# Designing a minibinder against a bacterial HAD family phosphatase

A tryptophan is the most distinctive residue of this site on a bacterial HAD family phosphatase. Its broad indole ring belongs to a surface of helices and loops that mixes nonpolar side chains with charged ones.

Target sequence: MGLAGDFQGILVDMDGVLLDTMSAHVDAWVRAGAALGLEIDEREIYRREGEKGEISARDFIKAAGMMLTKARVQTLLDTKQRYLAQLSRGMKAFPHAADLLRACQDRQLKIALVTGTSRAEWERIFPAELRPYLAATICGDDVLHGKPNPEPYMTAARLLGLQGWQCLAVENAPYGIESAKTAGCYVVGVRSYLSDEDLGQADRLVDDLAELIRLL

Starting minibinder, 89 residues: SQEDIEAAAIFEGKSQARAYGRALRALNQFFALMKNPKENPDFQRLKELVKKAKNGEATEEEKKEAGILANRVGKAAVKYFFEELEKER

Predicted starting complex, target first:
């Protein structure tokens, strides 16, 4: 019996797991930083994936040695969002995203999406054909604390009527892995953008969704 | 942490055993966040049952009890987490 037999639910990240969207996020942050005269470390953007944008912006400003003000945080966020909107149109699901969701459904796993992205953005970019698979969706604005806090994954499990330890979680970033593990999930890390060094807290690593499907 | 890893290893060979190991690990991590593990008698009993299973001494009845306790303690822990979260609003 594969991994699916050990669980009753699966909690899946969107950016970098189902949707190939991280390059747009990275480009948007880097451009927004440059516009405000600050240099953002691209690796930190990948590592912080899933964190609330305000928190990321505050930390990027502090890391650059600039004075932390509400105006500077808001300007960075607004600028990042403006670039992201331009860069993210036409985004695609990763190969086998639909196959993964179908495989989970066939194995009677309840499916929830857990994303740091706002609900408005999720409604714009998440493919309509994938939505019927989801029993629940937790977006960034649905929680008080984002990744790496366990709240997003705890909330998703609760909406499925499950506890974290009954769930498999699929993540691509260390903050997301920490969030899911603290919620009690078994965590599969996908090497979509980061390597084993950054994903080492996951319980299992896979190269892509096809490999994950084979482990189910 | 080390106890959690060992408990999970005991249960990794079977579907039910893996669930118990995951439950214990999750509950240990969660109660560390809540700072109140010693005052939950169901949690203390669950820890005892996991130790018996680690030693090969758990009966089938005790394994079922562990599942029931893991579920009940987990529900209480989740309720506590969300109650504490509401205090921050």
């Amino acid at each position: 019996m594969g991994l699916a037999g050990d669980f009753q639910g699966i909690l899946v990240d969107m950016d970098g797991v189902l949707l190939d969207t991280m390059s747009a996020h990275v480009d948007a942050w880097v451009r927004a930083g440059a516009a405000l005269g600050l240099e953002i470390d691209e690796r930190e953007i990948y590592r912080r994936e899933g964190e609330k944008g305000e928190i990321s912006a505050r930390d990027f400003i502090k890391a650059a040695g600039m004075m932390l003000t509400k105006a500077r945080v808001q300007t960075l966020l607004d600028t990042k969002q403006r670039y992201l909107a331009q860069l993210s149109r036409g985004m695609k699901a990763f190969p086998h995203a639909a196959d993964l969701l179908r495989a989970c459904q066939d194995r009677q796993l309840k499916i929830a999406l857990v994303t740091g992205t706002s609900r408005a953005e999720w409604e714009r970019i998440f493919p309509a054909e994938l939505r019927p698979y989801l029993a629940a969706t937790i977006c960034g604005d649905d929680v008080l604390h984002g990744k790496p806090n366990p709240e997003p994954y705890m909330t998703a499990a609760r909406l499925l009527g499950l506890q974290g330890w009954q769930c498999l979680a699929v993540e691509n970033a260390p903050y997301g892995i920490e969030s899911a593990k603290t919620a009690g999930c078994y965590v599969v890390g996908v090497r979509s953008y980061l390597s084993d060094e950054d994903l080492g807290q996951a319980d299992r690593l896979v190269d892509d969704l096809a490999e994950l499907i084979r482990l189910l | 942490s080390q106890e959690d890893i060992e408990a999970a290893a005991i249960f990794e060979g079977k579907s039910q055993a893996r669930a118990y190991g995951r439950a214990l690990r999750a509950l240990n991590q969660f109660f560390a966040l809540m700072k109140n593990p010693k005052e939950n008698p169901d949690f203390q009993r669950l820890k005892e049952l996991v130790k018996k299973a680690k030693n090969g001494e758990a009966t089938e009845e005790e394994k079922k009890e562990a599942g029931i306790l893991a579920n009940r303690v987990g529900k209480a822990a989740v309720k506590y987490f969300f109650e504490e979260l509401e205090k921050e609003r």

Every structure and every effect on binding here is computed, not measured. Each trial modifies the best design so far, called the template, and all replacements are in the binder, which initially meets the target through its helices 2 and 4.

## Trial 1: L33G and F82Y

L33G with F82Y is worth a look, because it is predicted to impair binding. In the template, Leu33 of helix 2 grazes target Pro150 and Thr182, while Phe82 of helix 4 rests against target Met154, Thr155 and Arg158. The variant cannot be placed reliably, so its contacts are unknown. Glycine may destabilize the helix, or tyrosine's hydroxyl may fit poorly. Neither is kept.

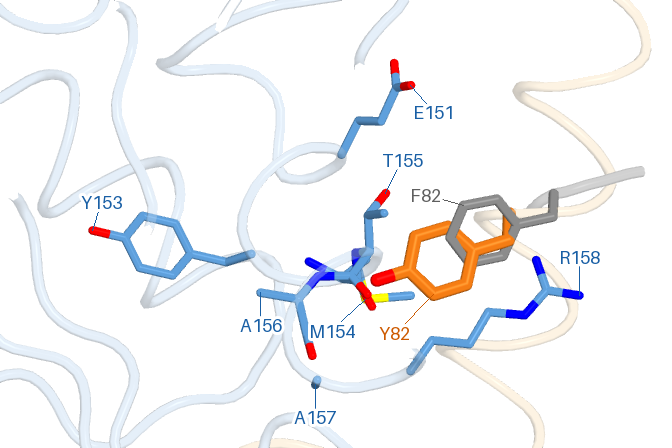
F82Y overlaid on the template's pose near target Met154, Thr155 and Arg158, with the old side chain gray, the new one orange and target residues blue. Throughout, dashed lines are the polar contacts of just the one model drawn; the text goes by what most predictions agree on, which may be fewer bonds.

## Trial 2: A23I and V78K

Note that A23I with V78K is expected to weaken the complex. Binder Ala23 in helix 2 touches target Trp165, and binder Val78 in helix 4 touches target Met154. No dependable arrangement emerges for the variant. Isoleucine could crowd the indole, and lysine could be repelled by target Arg158. The template stays.

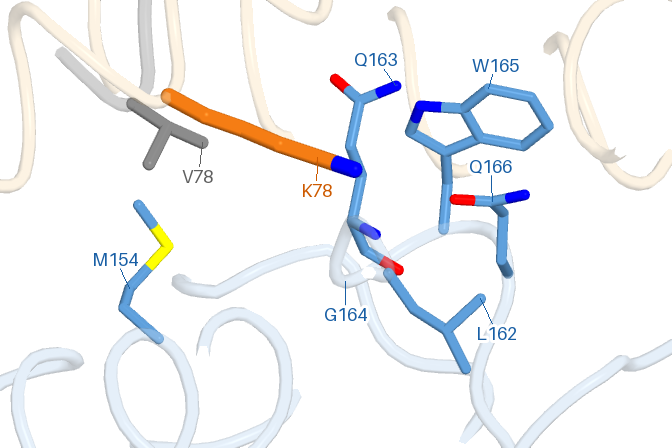
V78K overlaid on the template's pose, with target Met154, Gln163 and Trp165.

## Trial 3: N71Q and E88K

As for N71Q with E88K, the modelled binder holds the target more loosely. On the template's helix 4, Asn71 hydrogen-bonds to target Gln163, while Glu88 lies against target Leu144 and hydrogen-bonds to target His145. The variant's placement is uncertain, but a longer amide or a reversed charge could upset these polar contacts. Both replacements are dropped.

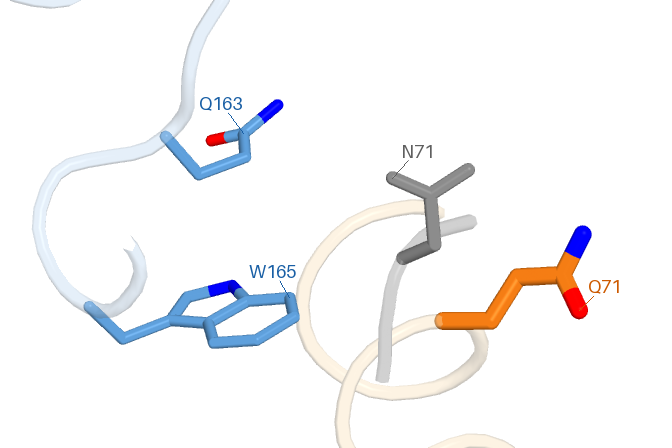
N71Q beside target Gln163 and Trp165.

## Trial 4: R18Q and L27F

R18Q with L27F deserves attention, because it greatly improves predicted binding. Both sit in helix 2. Binder Arg18 forms a salt bridge with target Asp6, and Gln18 makes a hydrogen bond instead. Position 27 has no consistent target contact before or after.

Nearby, binder Arg22 leaves target Phe7 and the Trp165 backbone for a salt bridge with Asp6 and a hydrogen bond to the Gly5 backbone. Binder Arg25 picks up target Phe7, and binder Ser15 loses its bond to target Asp6. Removing one arginine may let its neighbours settle better, or Phe27 may firm up the binder's fold. Both replacements enter the template.

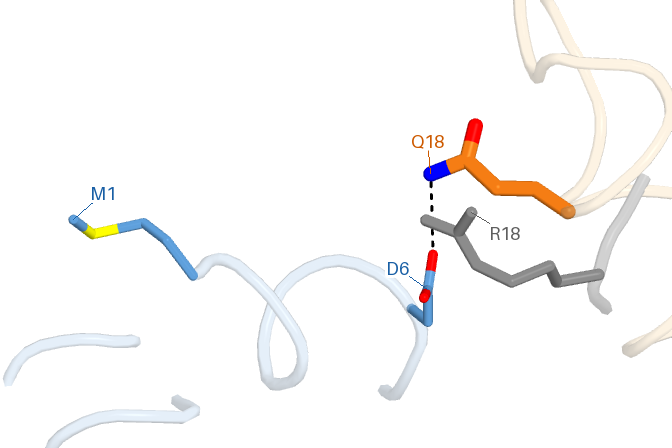
R18Q beside target Met1 and Asp6.

## Trial 5: A32Q and L85Y

Note that A32Q with L85Y is expected to weaken the complex severely. Binder Ala32 in helix 2 only brushes target Thr182, and binder Leu85 in helix 4 sits against target Leu144 and Glu151. Both replacements add bulk, so crowding is plausible, although there is no trustworthy pose to confirm it. The template stands.

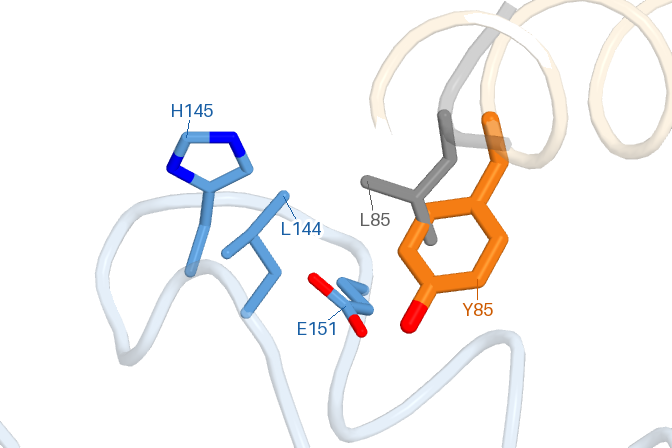
L85Y overlaid on the template's pose, with target Leu144, His145 and Glu151.

## Trial 6: A26V and E88W

With A26V and E88W, the binder is predicted to bind far more loosely. In the template, Ala26 of helix 2 meets target Trp165, and Glu88 contacts target Leu144 and His145. The variant finds no convincing placement. Branched valine may be too wide beside the indole, and tryptophan cannot accept a hydrogen bond from histidine as glutamate can. Neither is carried forward.

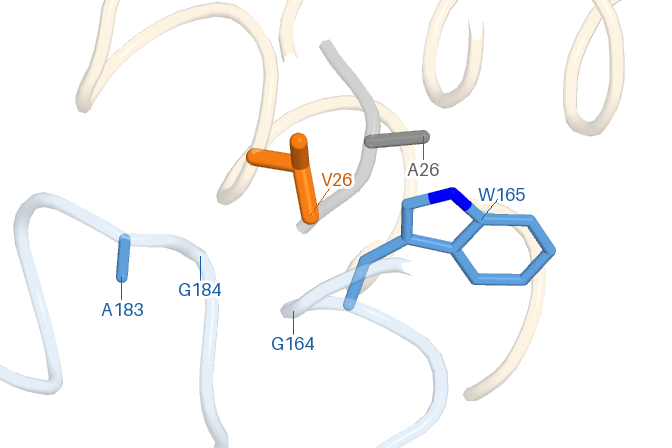
A26V overlaid on the template's pose, with target Trp165, Ala183 and Gly184.

## Trial 7: A17K and V73L

A17K with V73L is worth a look, because it improves computed binding. Neither position 17 in helix 2 nor position 73 in helix 4 touches the target consistently, before or after, so contacts do not explain the gain. Leucine suits a helix better than valine does, which might help indirectly. Both join the template.

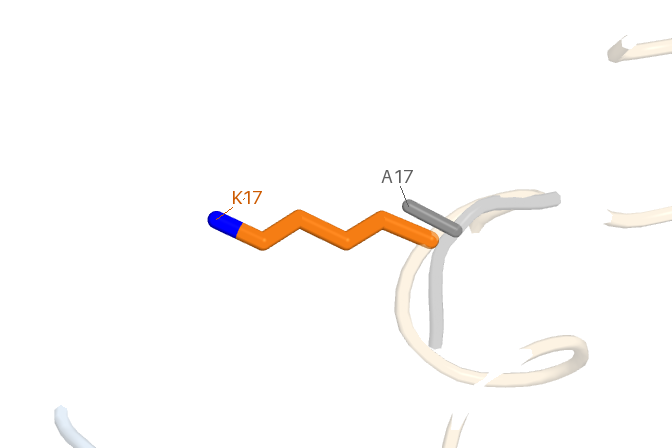
A17K, with no target residue near enough to be drawn.

## Trial 8: Q18M and F81M

Note that Q18M with F81M is expected to weaken the complex greatly. Binder Gln18 hydrogen-bonds to target Asp6, and binder Phe81 in helix 4 covers target Pro150, Glu151 and Met154. Where the variant sits is unresolved. Methionine offers neither glutamine's amide nor phenylalanine's rigid ring, and either loss could matter. The template is unchanged.

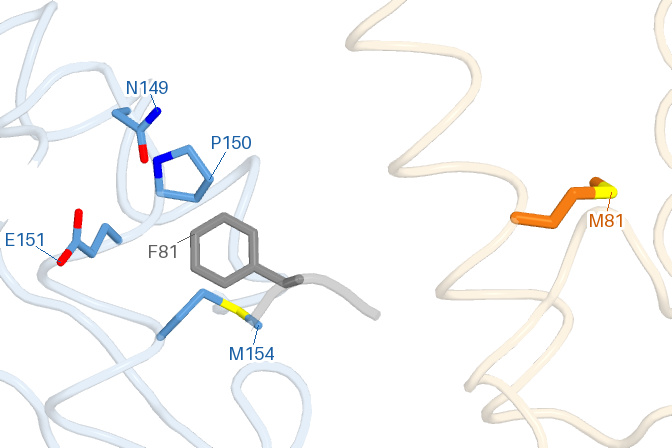
F81M overlaid on the template's pose, with target Pro150, Glu151 and Met154.

## Trial 9: R22M and V78E

As for R22M with V78E, the modelled binder holds the target more tightly. Binder Arg22 contacts target Gly5 and Asp6, whereas Met22 lies against target Trp165. Binder position 78 switches from target Met154 to Arg158, and binder Arg25 gains contact with target Gly184.

Flexible, nonpolar methionine suits an indole face. Glutamate may complement the charge of target Arg158, consistent with the poorer Lys78 variant, although no salt bridge appears. Their contributions cannot be separated, and both enter the template.

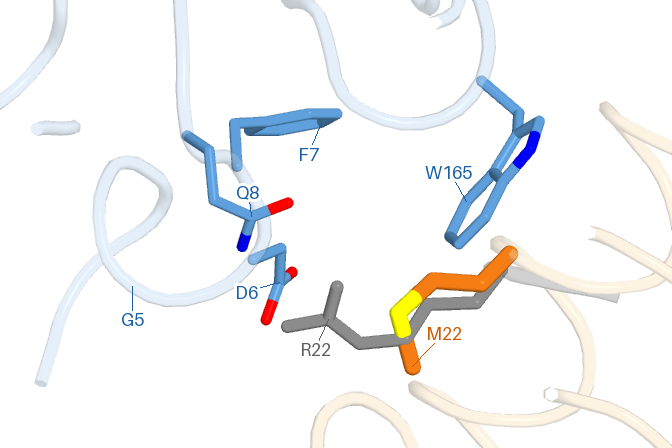
R22M with target Gly5, Asp6, Phe7 and Trp165.

## Trial 10: R25I and L85I

R25I with L85I merits attention, because it sharply impairs predicted binding. Binder Arg25 spans target Phe7, Trp165, Gly184 and Tyr186 and hydrogen-bonds to the Trp165 backbone. Ile25 keeps much of this packing and adds target Cys185, but loses Phe7 and the hydrogen bond, probably for lack of reach and a donor group.

Binder Ile85 keeps target Glu151 but loses Leu144. Binder Glu88 stops packing against target His145, while binder Phe82 gains target Thr155. Both replacements are discarded.

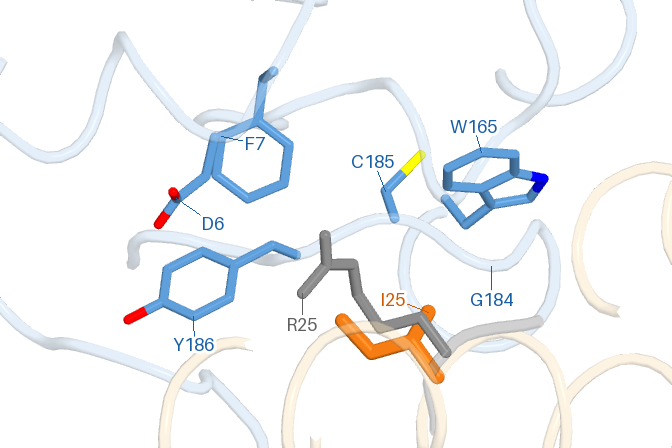
R25I with target Phe7, Trp165, Gly184 and Tyr186.

## Trial 11: Q18F and L85I

Note that Q18F with L85I is expected to leave the complex about as strong as before. Binder Phe18 touches target Asp6 without glutamine's hydrogen bond, and Ile85 here retains both target Leu144 and Glu151. Among other shifts, binder Asn71 loses its bonds to target Gln163, while binder Ala70 gains a backbone hydrogen bond to target Trp165.

This points toward R25I as the cause of the previous loss, although Q18F could be masking a cost of L85I. The template stays.

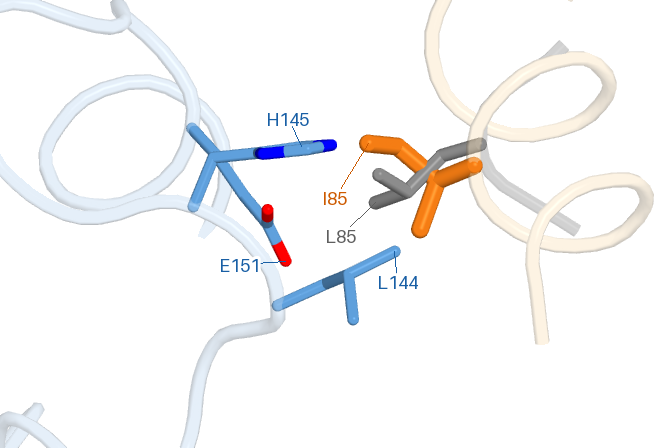
L85I with target Leu144, His145 and Glu151.

## Trial 12: Q18M and E78W

With Q18M and E78W, the binder is predicted to bind more loosely. Binder Met18 touches target Asp6 but makes no hydrogen bond. Where Glu78 meets only target Arg158, Trp78 also reaches target Met154, Ala157, Leu162 and Gln163. However, binder Asn71 loses its bonds to target Gln163, and binder Gln29 loses its bond to the target Ala183 backbone. Wider packing apparently fails to repay the lost polar interactions. Neither replacement is kept.

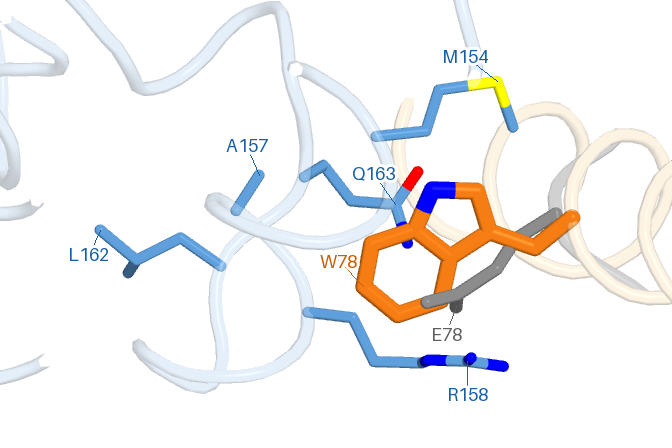
E78W with target Met154, Arg158, Leu162 and Gln163.

## Trial 13: L33Y and L85F

L33Y with L85F is worth examining, because it greatly impairs computed binding. Binder Tyr33 keeps leucine's contact with target Met154, adding Pro150 and a hydrogen bond to the Thr182 backbone. Binder Phe85 keeps target Glu151 but trades Leu144 for His145, against which binder Glu88 no longer packs.

Binder Gln29 moves its hydrogen bond from target Ala183 to Trp165, and binder Asn71 loses a bond to target Gln163. The larger rings may push the helices out of position. The template stands.

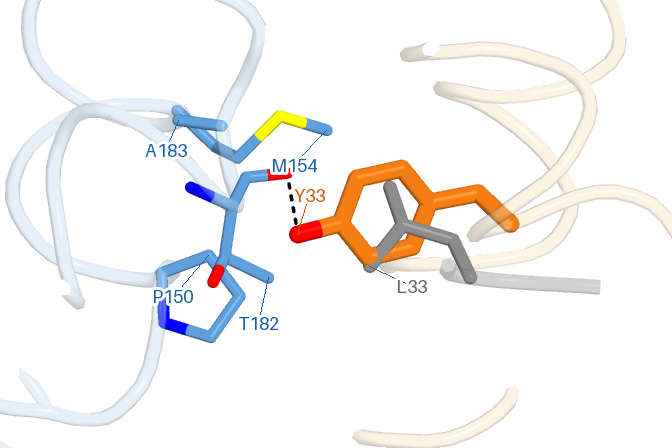
L33Y with target Pro150, Met154 and Thr182.

## Trial 14: Q29M and L33N

Note that Q29M with L33N is expected to leave binding essentially unchanged. In helix 2, Met29 gives up glutamine's hydrogen bond to the target Ala183 backbone, still touches target Ala183 and Gly184, and adds Met154. Binder Asn33 retains target Met154 and hydrogen-bonds to the Thr182 backbone. The bond gained may offset the bond lost. The pair is not adopted.

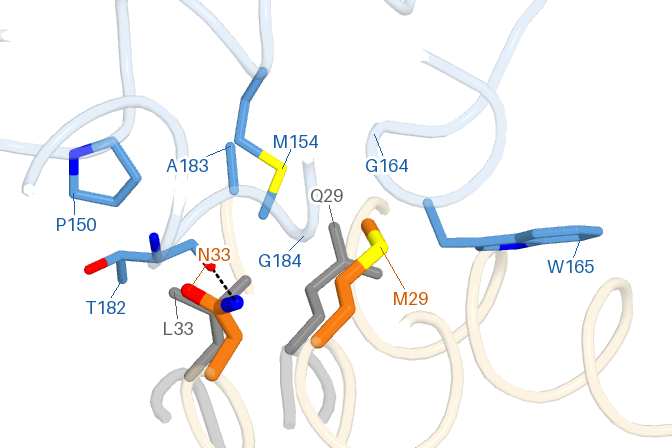
Q29M and L33N with target Met154, Thr182, Ala183 and Gly184.

## Trial 15: N71L and G74Y

As for N71L with G74Y, the modelled binder holds the target far more loosely. On the template's helix 4, Asn71 hydrogen-bonds to target Gln163, which binder Gly74 just skims. Both new side chains lie against target Trp165 instead.

Binder Phe11 loses that tryptophan, and binder Arg25 loses target Phe7 and its bond to the Trp165 backbone. New contacts, including a salt bridge from binder Lys14 to target Asp6, do not compensate. The added bulk may displace the indole's existing partners. The template stays.

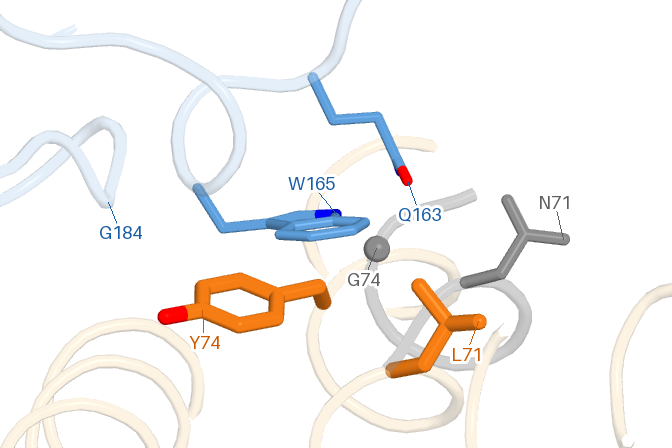
N71L and G74Y with target Gln163, Trp165 and Gly184.

## What this target wants from a binder

The best design comes from trial 9 and carries A17K, R18Q, R22M, L27F, V73L and V78E. It is predicted to bind far better than the start, with a confidently modelled interface.

Final sequence: SQEDIEAAAIFEGKSQKQAYGMALRAFNQFFALMKNPKENPDFQRLKELVKKAKNGEATEEEKKEAGILANRLGKAAEKYFFEELEKER

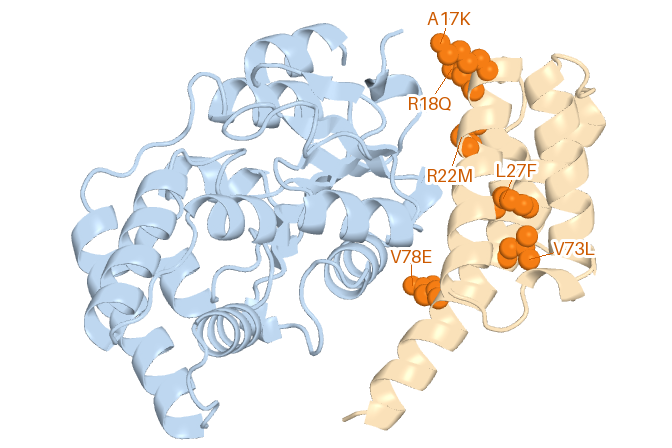
The final complex, with the target pale blue, the binder pale orange and side chains that differ from the start as orange spheres.

Because replacements come in pairs, preferences at single positions are inferences. Around target Trp165, the predictions favor a nonpolar surround of binder Ile10, Phe11 and Met22, with small alanines at 26 and 70. Binder Arg25 adds a long side chain that both packs and bonds to the target backbone.

Over target Pro150, Glu151 and Met154, the favored design uses binder Phe81, with Phe82 alongside and acidic Glu78 facing target Arg158. Beside target Leu144, binder position 85 appears to suit leucine or isoleucine. Polar links run from binder Gln18, Asn71, Glu88 and Arg89 to target Asp6, Gln163, His145 and Glu151, respectively, while binder positions 18, 29 and 33 show some latitude.

The predictions disfavor variants with aromatic rings at binder position 85, extra bulk at 23, 26 or 74, or replacements of Arg25, Asn71 or Glu88. Overall, they favor close packing that preserves the surrounding hydrogen bonds over larger side chains that simply touch more of the target.